# Reading a globin interface through minibinder mutations

The target is a globin from Croceicoccus naphthovorans: MTTVREPTTPYEALGGADTFRRIVDRFYDLMDSEPRFAELRAMHAADLAPMREALASFLGGWAGGPRDWFEANPGRCMFSVHGEFPIDATTAGQWADAMKQAISEADMPSADLAAQLSQRLTAMARAMGAN

The starting design is a helical minibinder of 83 residues: SRERRRRRLENELRFFEAYLEFQMETPAFRRRFPDSHPIVRRFRRLLRELRRYIEEGRLEEAREVLREIKEVFEELSRRIQEN

Predicted starting complex, target first:
Amino acid sequence: MTTVREPTTPYEALGGADTFRRIVDRFYDLMDSEPRFAELRAMHAADLAPMREALASFLGGWAGGPRDWFEANPGRCMFSVHGEFPIDATTAGQWADAMKQAISEADMPSADLAAQLSQRLTAMARAMGAN
Amino acid sequence: SRERRRRRLENELRFFEAYLEFQMETPAFRRRFPDSHPIVRRFRRLLRELRRYIEEGRLEEAREVLREIKEVFEELSRRIQEN
């Protein structure tokens, strides 16, 4: 039943929903467990489960996957899933570092697209912290 | 405040620029939606207009352009999902 075809989106090329869930779960595991991410962790509620779901859905849609997050959150800022917490240079750097590590560990089919994903997400996070 | 509104618009600009650039990293996407495609040309034009209005401090005009960008984003997203 499954038809093999060339991926049309980065989402598909990176491995789809399973890949984005792995990245996001690792991202939050790092944030929850490592002291170097403590300031970023303190900005989040005690239960991270809603954030894991929301971020995986957002990133998947951003990469060209299902639009569930955008349909549920019309017109909202792309980082509103993290609430309206202020991002400064410190927490933005922690976000970028945790995300970069999570992506590097995800064993994705396309190393080039994984590097592009990491570069773009970390650059966006750092720019937000600088403003 | 005016500064908060400007920063928000800048973040939105970065989001949509990164979105389009990332899609373009996929060869099949580029074949379906090349730079010459009307929706891509419109998307890029609006991104340039948004950047210009932000730089000029014309935040009300920037917000209107952002509204158009969101409409194009939604249309492109729908076309991507259609087979």

The site on the target combines nonpolar helix residues, including Phe58, Trp62, Leu117 and Met124, with the charged Arg120 and loops bearing Glu6, Thr8, Thr9 and Arg67. Every structure and outcome here is computed, and none is measured. Mutations are always in the binder, and each mutant is compared with the reference, the best design so far.

## 1. Position 15

Q: Phe15, in the binder's first helix, rests against target Phe58, Trp62 and Phe70. What does leucine in place of Phe15 do?

A: It is predicted to stabilize the complex, and this mutant becomes the reference. Leucine keeps target Phe58 and Trp62, trades Phe70 for Met124 and makes a backbone hydrogen bond to Trp62. A smaller nonpolar side chain may seat the helix better.

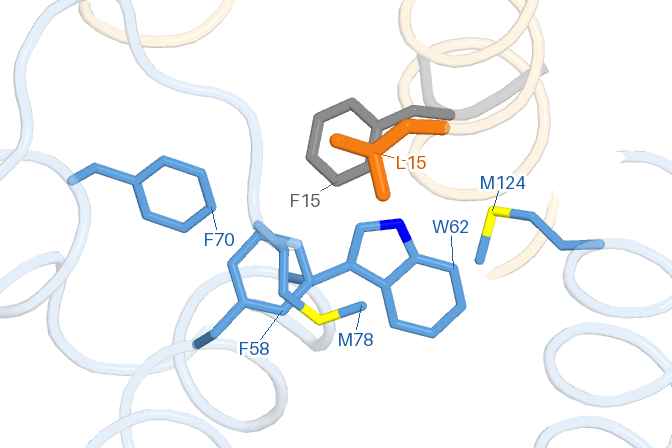
Leucine (orange) in place of Phe15 (gray), with target Phe58, Trp62, Phe70 and Met124 in blue. Here and below, any dashes link polar atoms that lie close in one sampled model; the description keeps to bonds found in a majority of the models.

## 2. Position 22

Q: Further along that helix, Phe22 contacts target Pro10, Trp62, Ala63, Gln116, Leu117 and Arg120. What about glutamate in place of Phe22?

A: It is predicted to weaken binding greatly and is discarded. The mutant cannot be placed reliably on the target, probably because a charge replaces a ring in largely nonpolar surroundings.

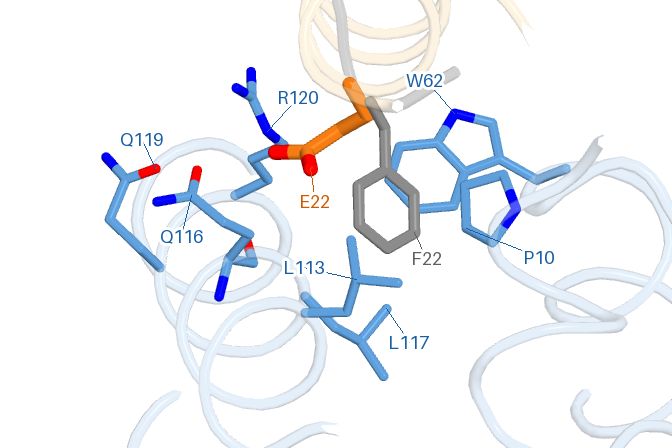
Glutamate in place of Phe22, overlaid on the reference pose, with target Pro10, Trp62, Leu117 and Arg120.

## 3. Position 21

Q: The binder's neighbouring Glu21 only grazes target Arg120. What follows from lysine in place of Glu21?

A: The mutation is predicted to destabilize the complex, so the reference stands. Lysine's contact is equally faint, but charges act at a distance, and repulsion from target Arg120 is a plausible cause.

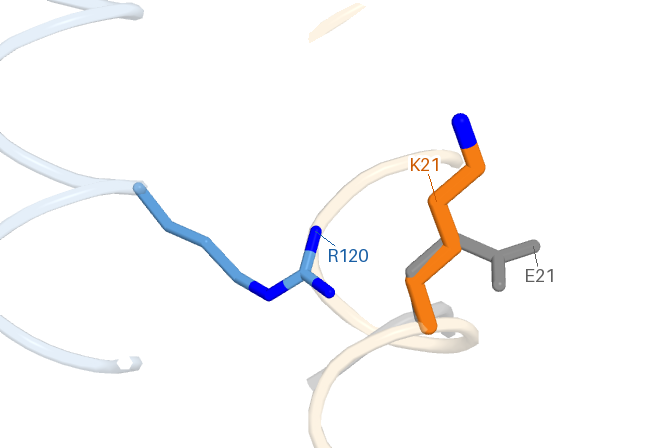
Lysine in place of Glu21, with target Arg120.

## 4. Positions 15 and 29

Q: Binder Leu15 meets target Phe58, Trp62 and Met124, while Phe29, in the second helix, brushes target Thr8. What happens with tyrosine in place of Leu15 and tryptophan in place of Phe29?

A: Together they are predicted to weaken binding sharply, and neither is kept. Tyrosine trades target Met124 for Phe70, and tryptophan skims target Thr8 and Thr9. Binder Gln81 loses its hydrogen bond to the backbone of target Gly64. A bulky, more polar ring may suit position 15 poorly, though either mutation could be responsible.

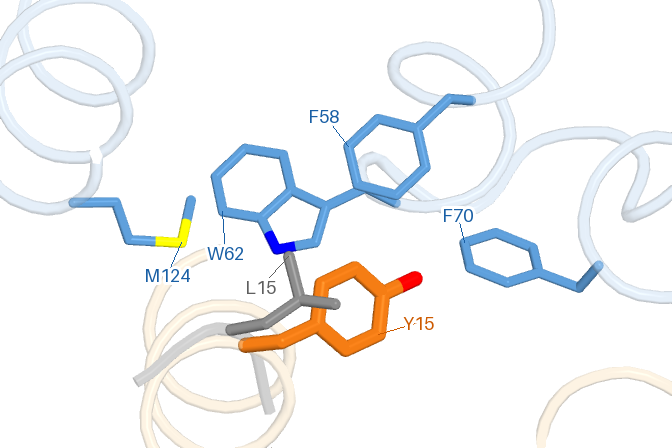
Tyrosine in place of Leu15, with target Phe58, Trp62, Phe70 and Met124.

## 5. Position 14

Q: Arg14, in the first helix, leans on target Ala127. How does leucine in place of Arg14 fare?

A: Predicted binding is about the same, and arginine stays. Leucine hardly reaches target Met124 and Ala127, so it probably buries little nonpolar surface.

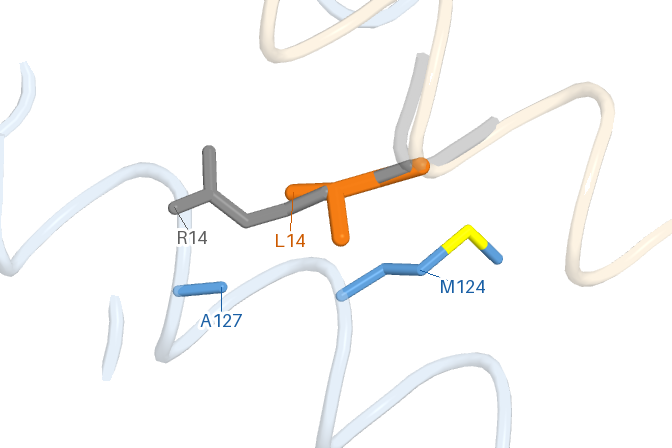
Leucine in place of Arg14, with target Met124 and Ala127.

## 6. Position 26

Q: Thr26, in the loop after the first helix, lies against target Thr8 and Thr9. What does isoleucine in place of Thr26 do?

A: It is predicted to strengthen binding and joins the reference. Isoleucine keeps both contacts and adds target Pro10 and Leu113. Branched like threonine, but larger and nonpolar, it likely covers this patch better. Nearby, binder Phe22 exchanges target Ala63 for Leu14, and binder Gln23 gains target Thr9 while losing its hydrogen bond to Trp62.

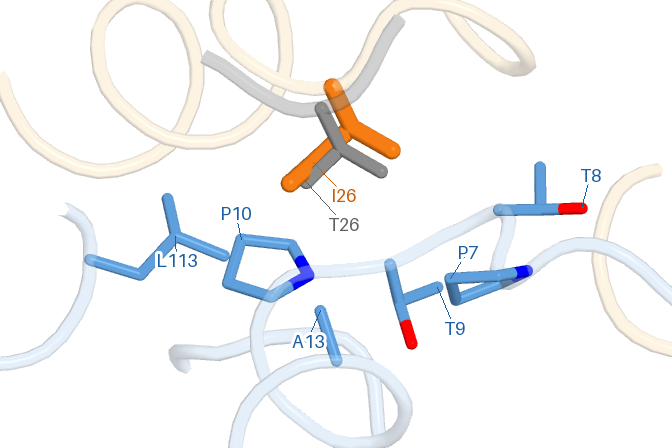
Isoleucine in place of Thr26, with target Thr8, Thr9, Pro10 and Leu113.

## 7. Positions 8 and 19

Q: In the first helix, Arg8 has no lasting target contact, and Tyr19 rests on target Trp62. What comes of histidine in place of Arg8 and glutamine in place of Tyr19?

A: Predicted stability hardly moves, and the reference holds. Histidine grazes target Gly75, Arg76 and Cys77, while glutamine keeps Trp62 and hydrogen bonds to its backbone. Losses may offset this: binder Leu15 gives up packing against target Trp62 for Cys77, and binder Phe73 leaves target Phe70.

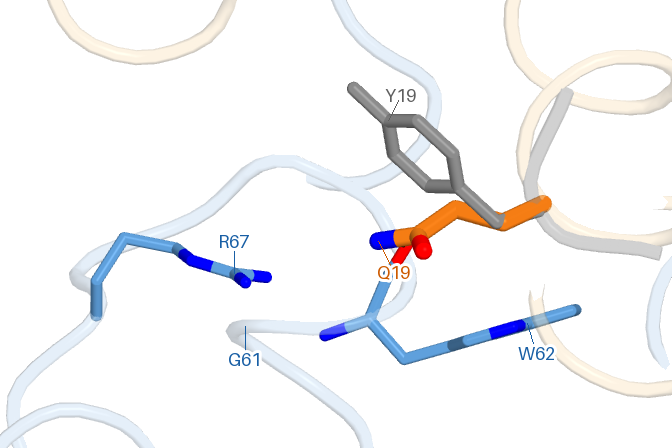
Glutamine in place of Tyr19, with target Gly61, Trp62 and Arg67.

## 8. Position 19

Q: What about glutamine in place of Tyr19 alone, beside target Trp62?

A: Predicted binding is again essentially unchanged, so the mutant is set aside. The hydrogen bond to the target Trp62 backbone reappears, and binder Phe73 again loses target Phe70. Gains and losses may cancel.

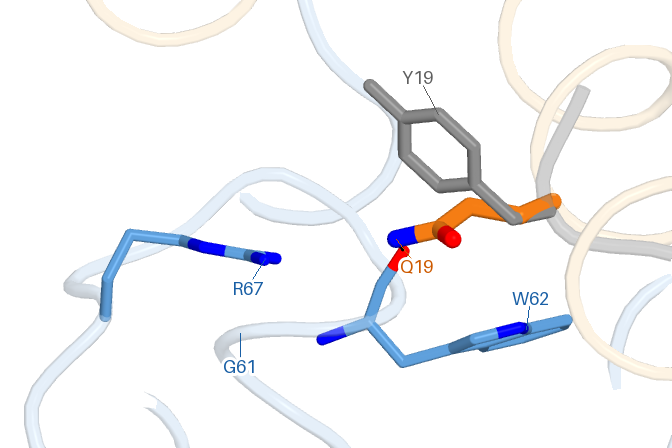
Glutamine in place of Tyr19, beside target Gly61, Trp62 and Arg67.

## 9. Positions 19 and 73

Q: Binder Tyr19 contacts target Trp62, and Phe73, in the fourth helix, contacts target Phe70. What happens with glutamine in place of Tyr19 and isoleucine in place of Phe73?

A: The pair is predicted to stabilize the complex, and both enter the reference. Glutamine stays against target Trp62, while isoleucine just reaches target Arg67. Since glutamine alone is neutral, the gain points to Ile73, at least alongside Gln19. The contacts do not explain why.

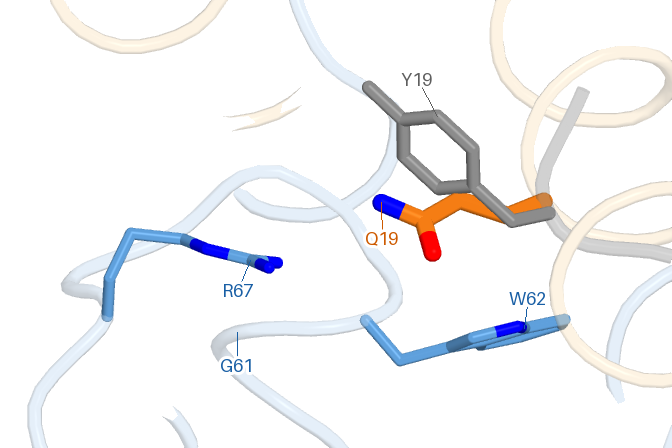
Glutamine in place of Tyr19, near target Gly61, Trp62 and Arg67.

## 10. Position 7

Q: Early in the first helix, Arg7 lies against target Asn131. What does histidine in place of Arg7 do?

A: It leaves predicted binding much as it is and is not adopted. Histidine makes the same contact, which apparently does not require arginine.

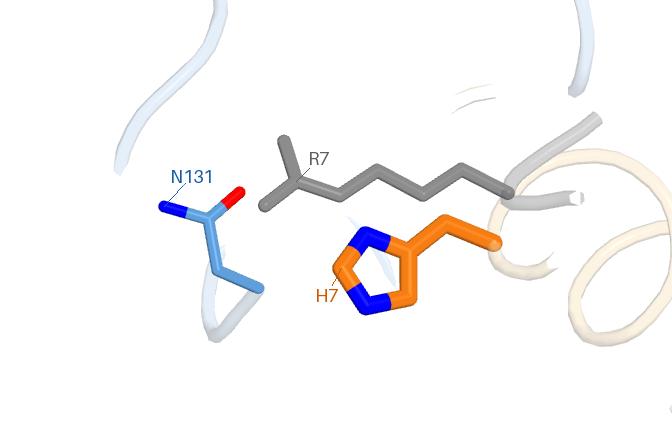
Histidine in place of Arg7, with target Asn131.

## 11. Position 21

Q: In the current reference, Glu21 forms a salt bridge with target Arg120. How does threonine in place of Glu21 compare?

A: The complex is predicted to be about as stable, and glutamate remains. Threonine hydrogen bonds to target Arg120. Taken with the lysine mutant, this suggests that avoiding a positive charge matters more than keeping a negative one.

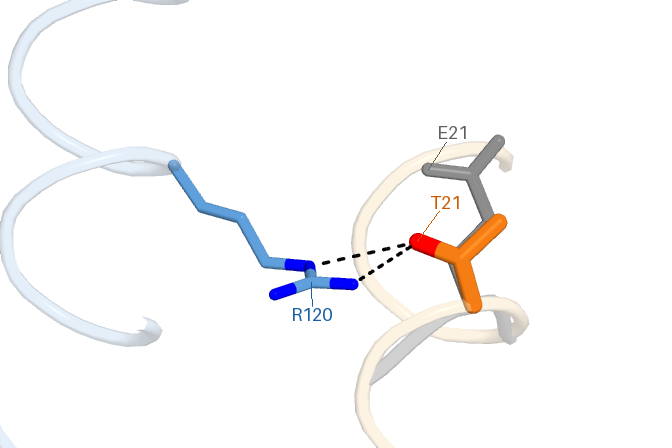
Threonine in place of Glu21, with target Arg120.

## 12. Position 8

Q: Binder Arg8 now brushes target Ser80. What follows from serine in place of Arg8?

A: Little change is predicted, and the reference stands. Serine hydrogen bonds to target Ser80, as does binder Glu10 to target Asn131. Such bonds may gain little over bonds to water.

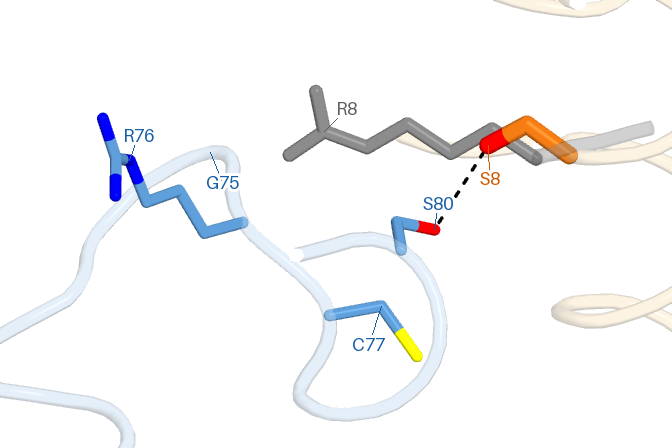
Serine in place of Arg8, with target Cys77 and Ser80.

## 13. Position 28

Q: Ala28, in the second helix, touches target Glu6. What about glutamine in place of Ala28?

A: Predicted stability stays level, so alanine is retained. The longer side chain also reaches target Thr8, perhaps gaining only enough to pay for its lost flexibility.

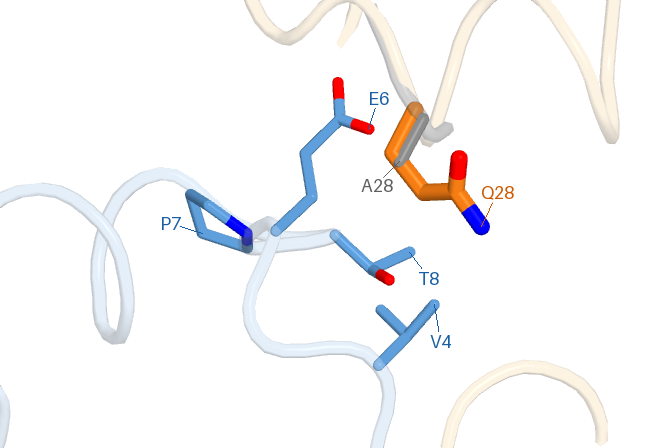
Glutamine in place of Ala28, with target Glu6 and Thr8.

## 14. Position 23

Q: Late in the first helix, Gln23 touches target Thr9 and hydrogen bonds to the Thr8 backbone. What does methionine in place of Gln23 do?

A: It is predicted to bind about equally well and is not kept. Methionine lies against target Thr9, Pro10 and Gly64, so added packing seems to balance the lost bond.

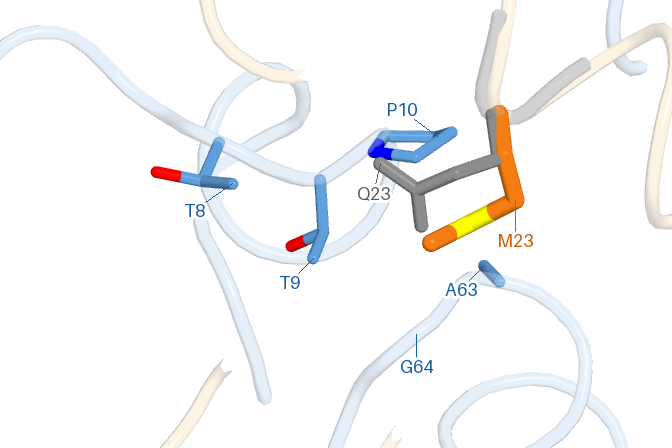
Methionine in place of Gln23, with target Thr8, Thr9, Pro10 and Gly64.

## 15. Position 7

Q: Binder Arg7 still meets target Asn131. How does glutamine in place of Arg7 fare?

A: Predicted binding is similar, and arginine stays. Contact with target Asn131 fades, and binder Glu21 loses its salt bridge to target Arg120, suggesting that neither is decisive.

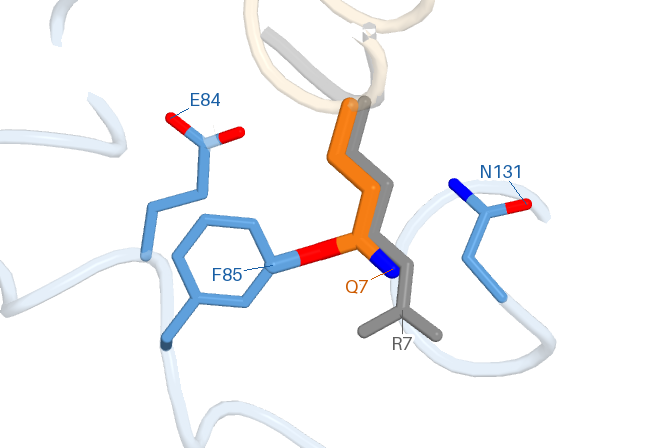
Glutamine in place of Arg7, with target Glu84, Phe85 and Asn131.

## 16. Position 8

Q: With binder Arg8 grazing target Ser80, what comes of glutamate in place of Arg8?

A: The predicted effect is negligible, and the reference holds. Glutamate settles against target Ser80, but charge seems to matter little here.

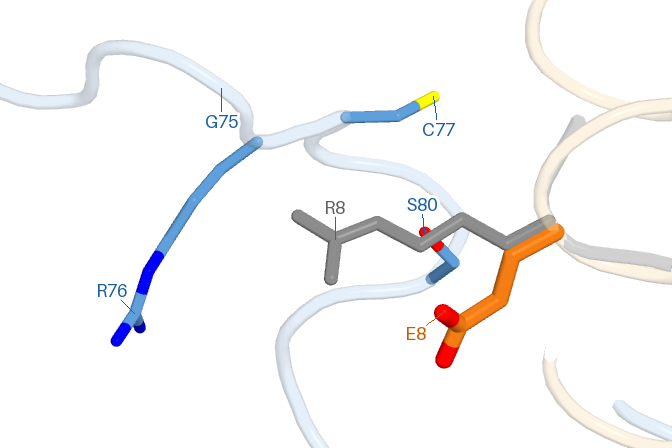
Glutamate in place of Arg8, with target Arg76 and Ser80.

## 17. Positions 11 and 25

Q: Along the first helix, Asn11 contacts target Met128 and Glu25 contacts target Gln116. What happens with leucine in place of Asn11 and aspartate in place of Glu25?

A: The pair is predicted to destabilize the complex and is dropped. Both contacts persist, and aspartate forms a salt bridge with target Arg120. However, binder Glu21 loses its own bridge, and binder Ala18 leaves target Met124. The helix may sit less well, though neither mutation can be singled out.

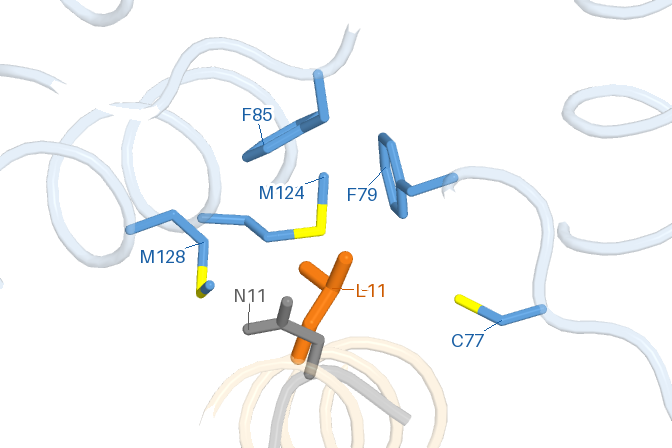
Leucine in place of Asn11, with target Phe79, Met124 and Met128.

## What this target wants

The best design overall is: SRERRRRRLENELRLFEAQLEFQMEIPAFRRRFPDSHPIVRRFRRLLRELRRYIEEGRLEEAREVLREIKEVIEELSRRIQEN

It carries Leu15, Gln19, Ile26 and Ile73, and is predicted to bind far more strongly than the starting design, with a confidently modelled interface.

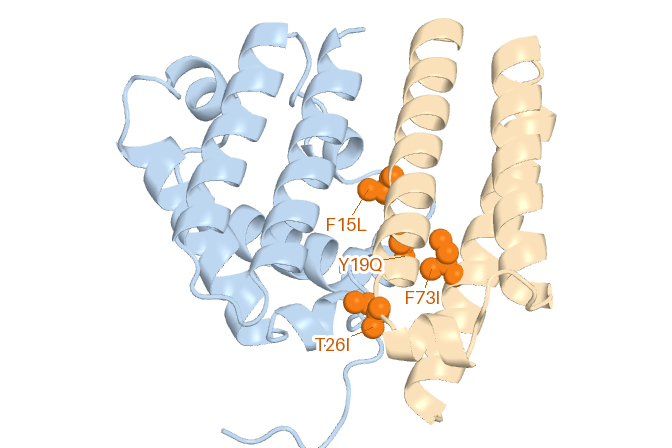
The final complex, with the target pale blue, the binder pale orange and the changed side chains as orange spheres.

The predictions favor a nonpolar core on the binder: leucine at 15 against target Phe58, Trp62 and Met124, phenylalanine at 22 among target Pro10, Trp62 and Leu117, and isoleucine at 26 reaching target Pro10 and Leu113. They also favor isoleucine at 73 alongside glutamine at 19, and an acidic or neutral polar side chain at 21, facing target Arg120.

Binder positions 7, 8, 14, 23 and 28 tolerate the replacements tried without benefiting from them. The predictions argue against glutamate at 22, lysine at 21, tyrosine at 15 paired with tryptophan at 29, and leucine at 11 paired with aspartate at 25.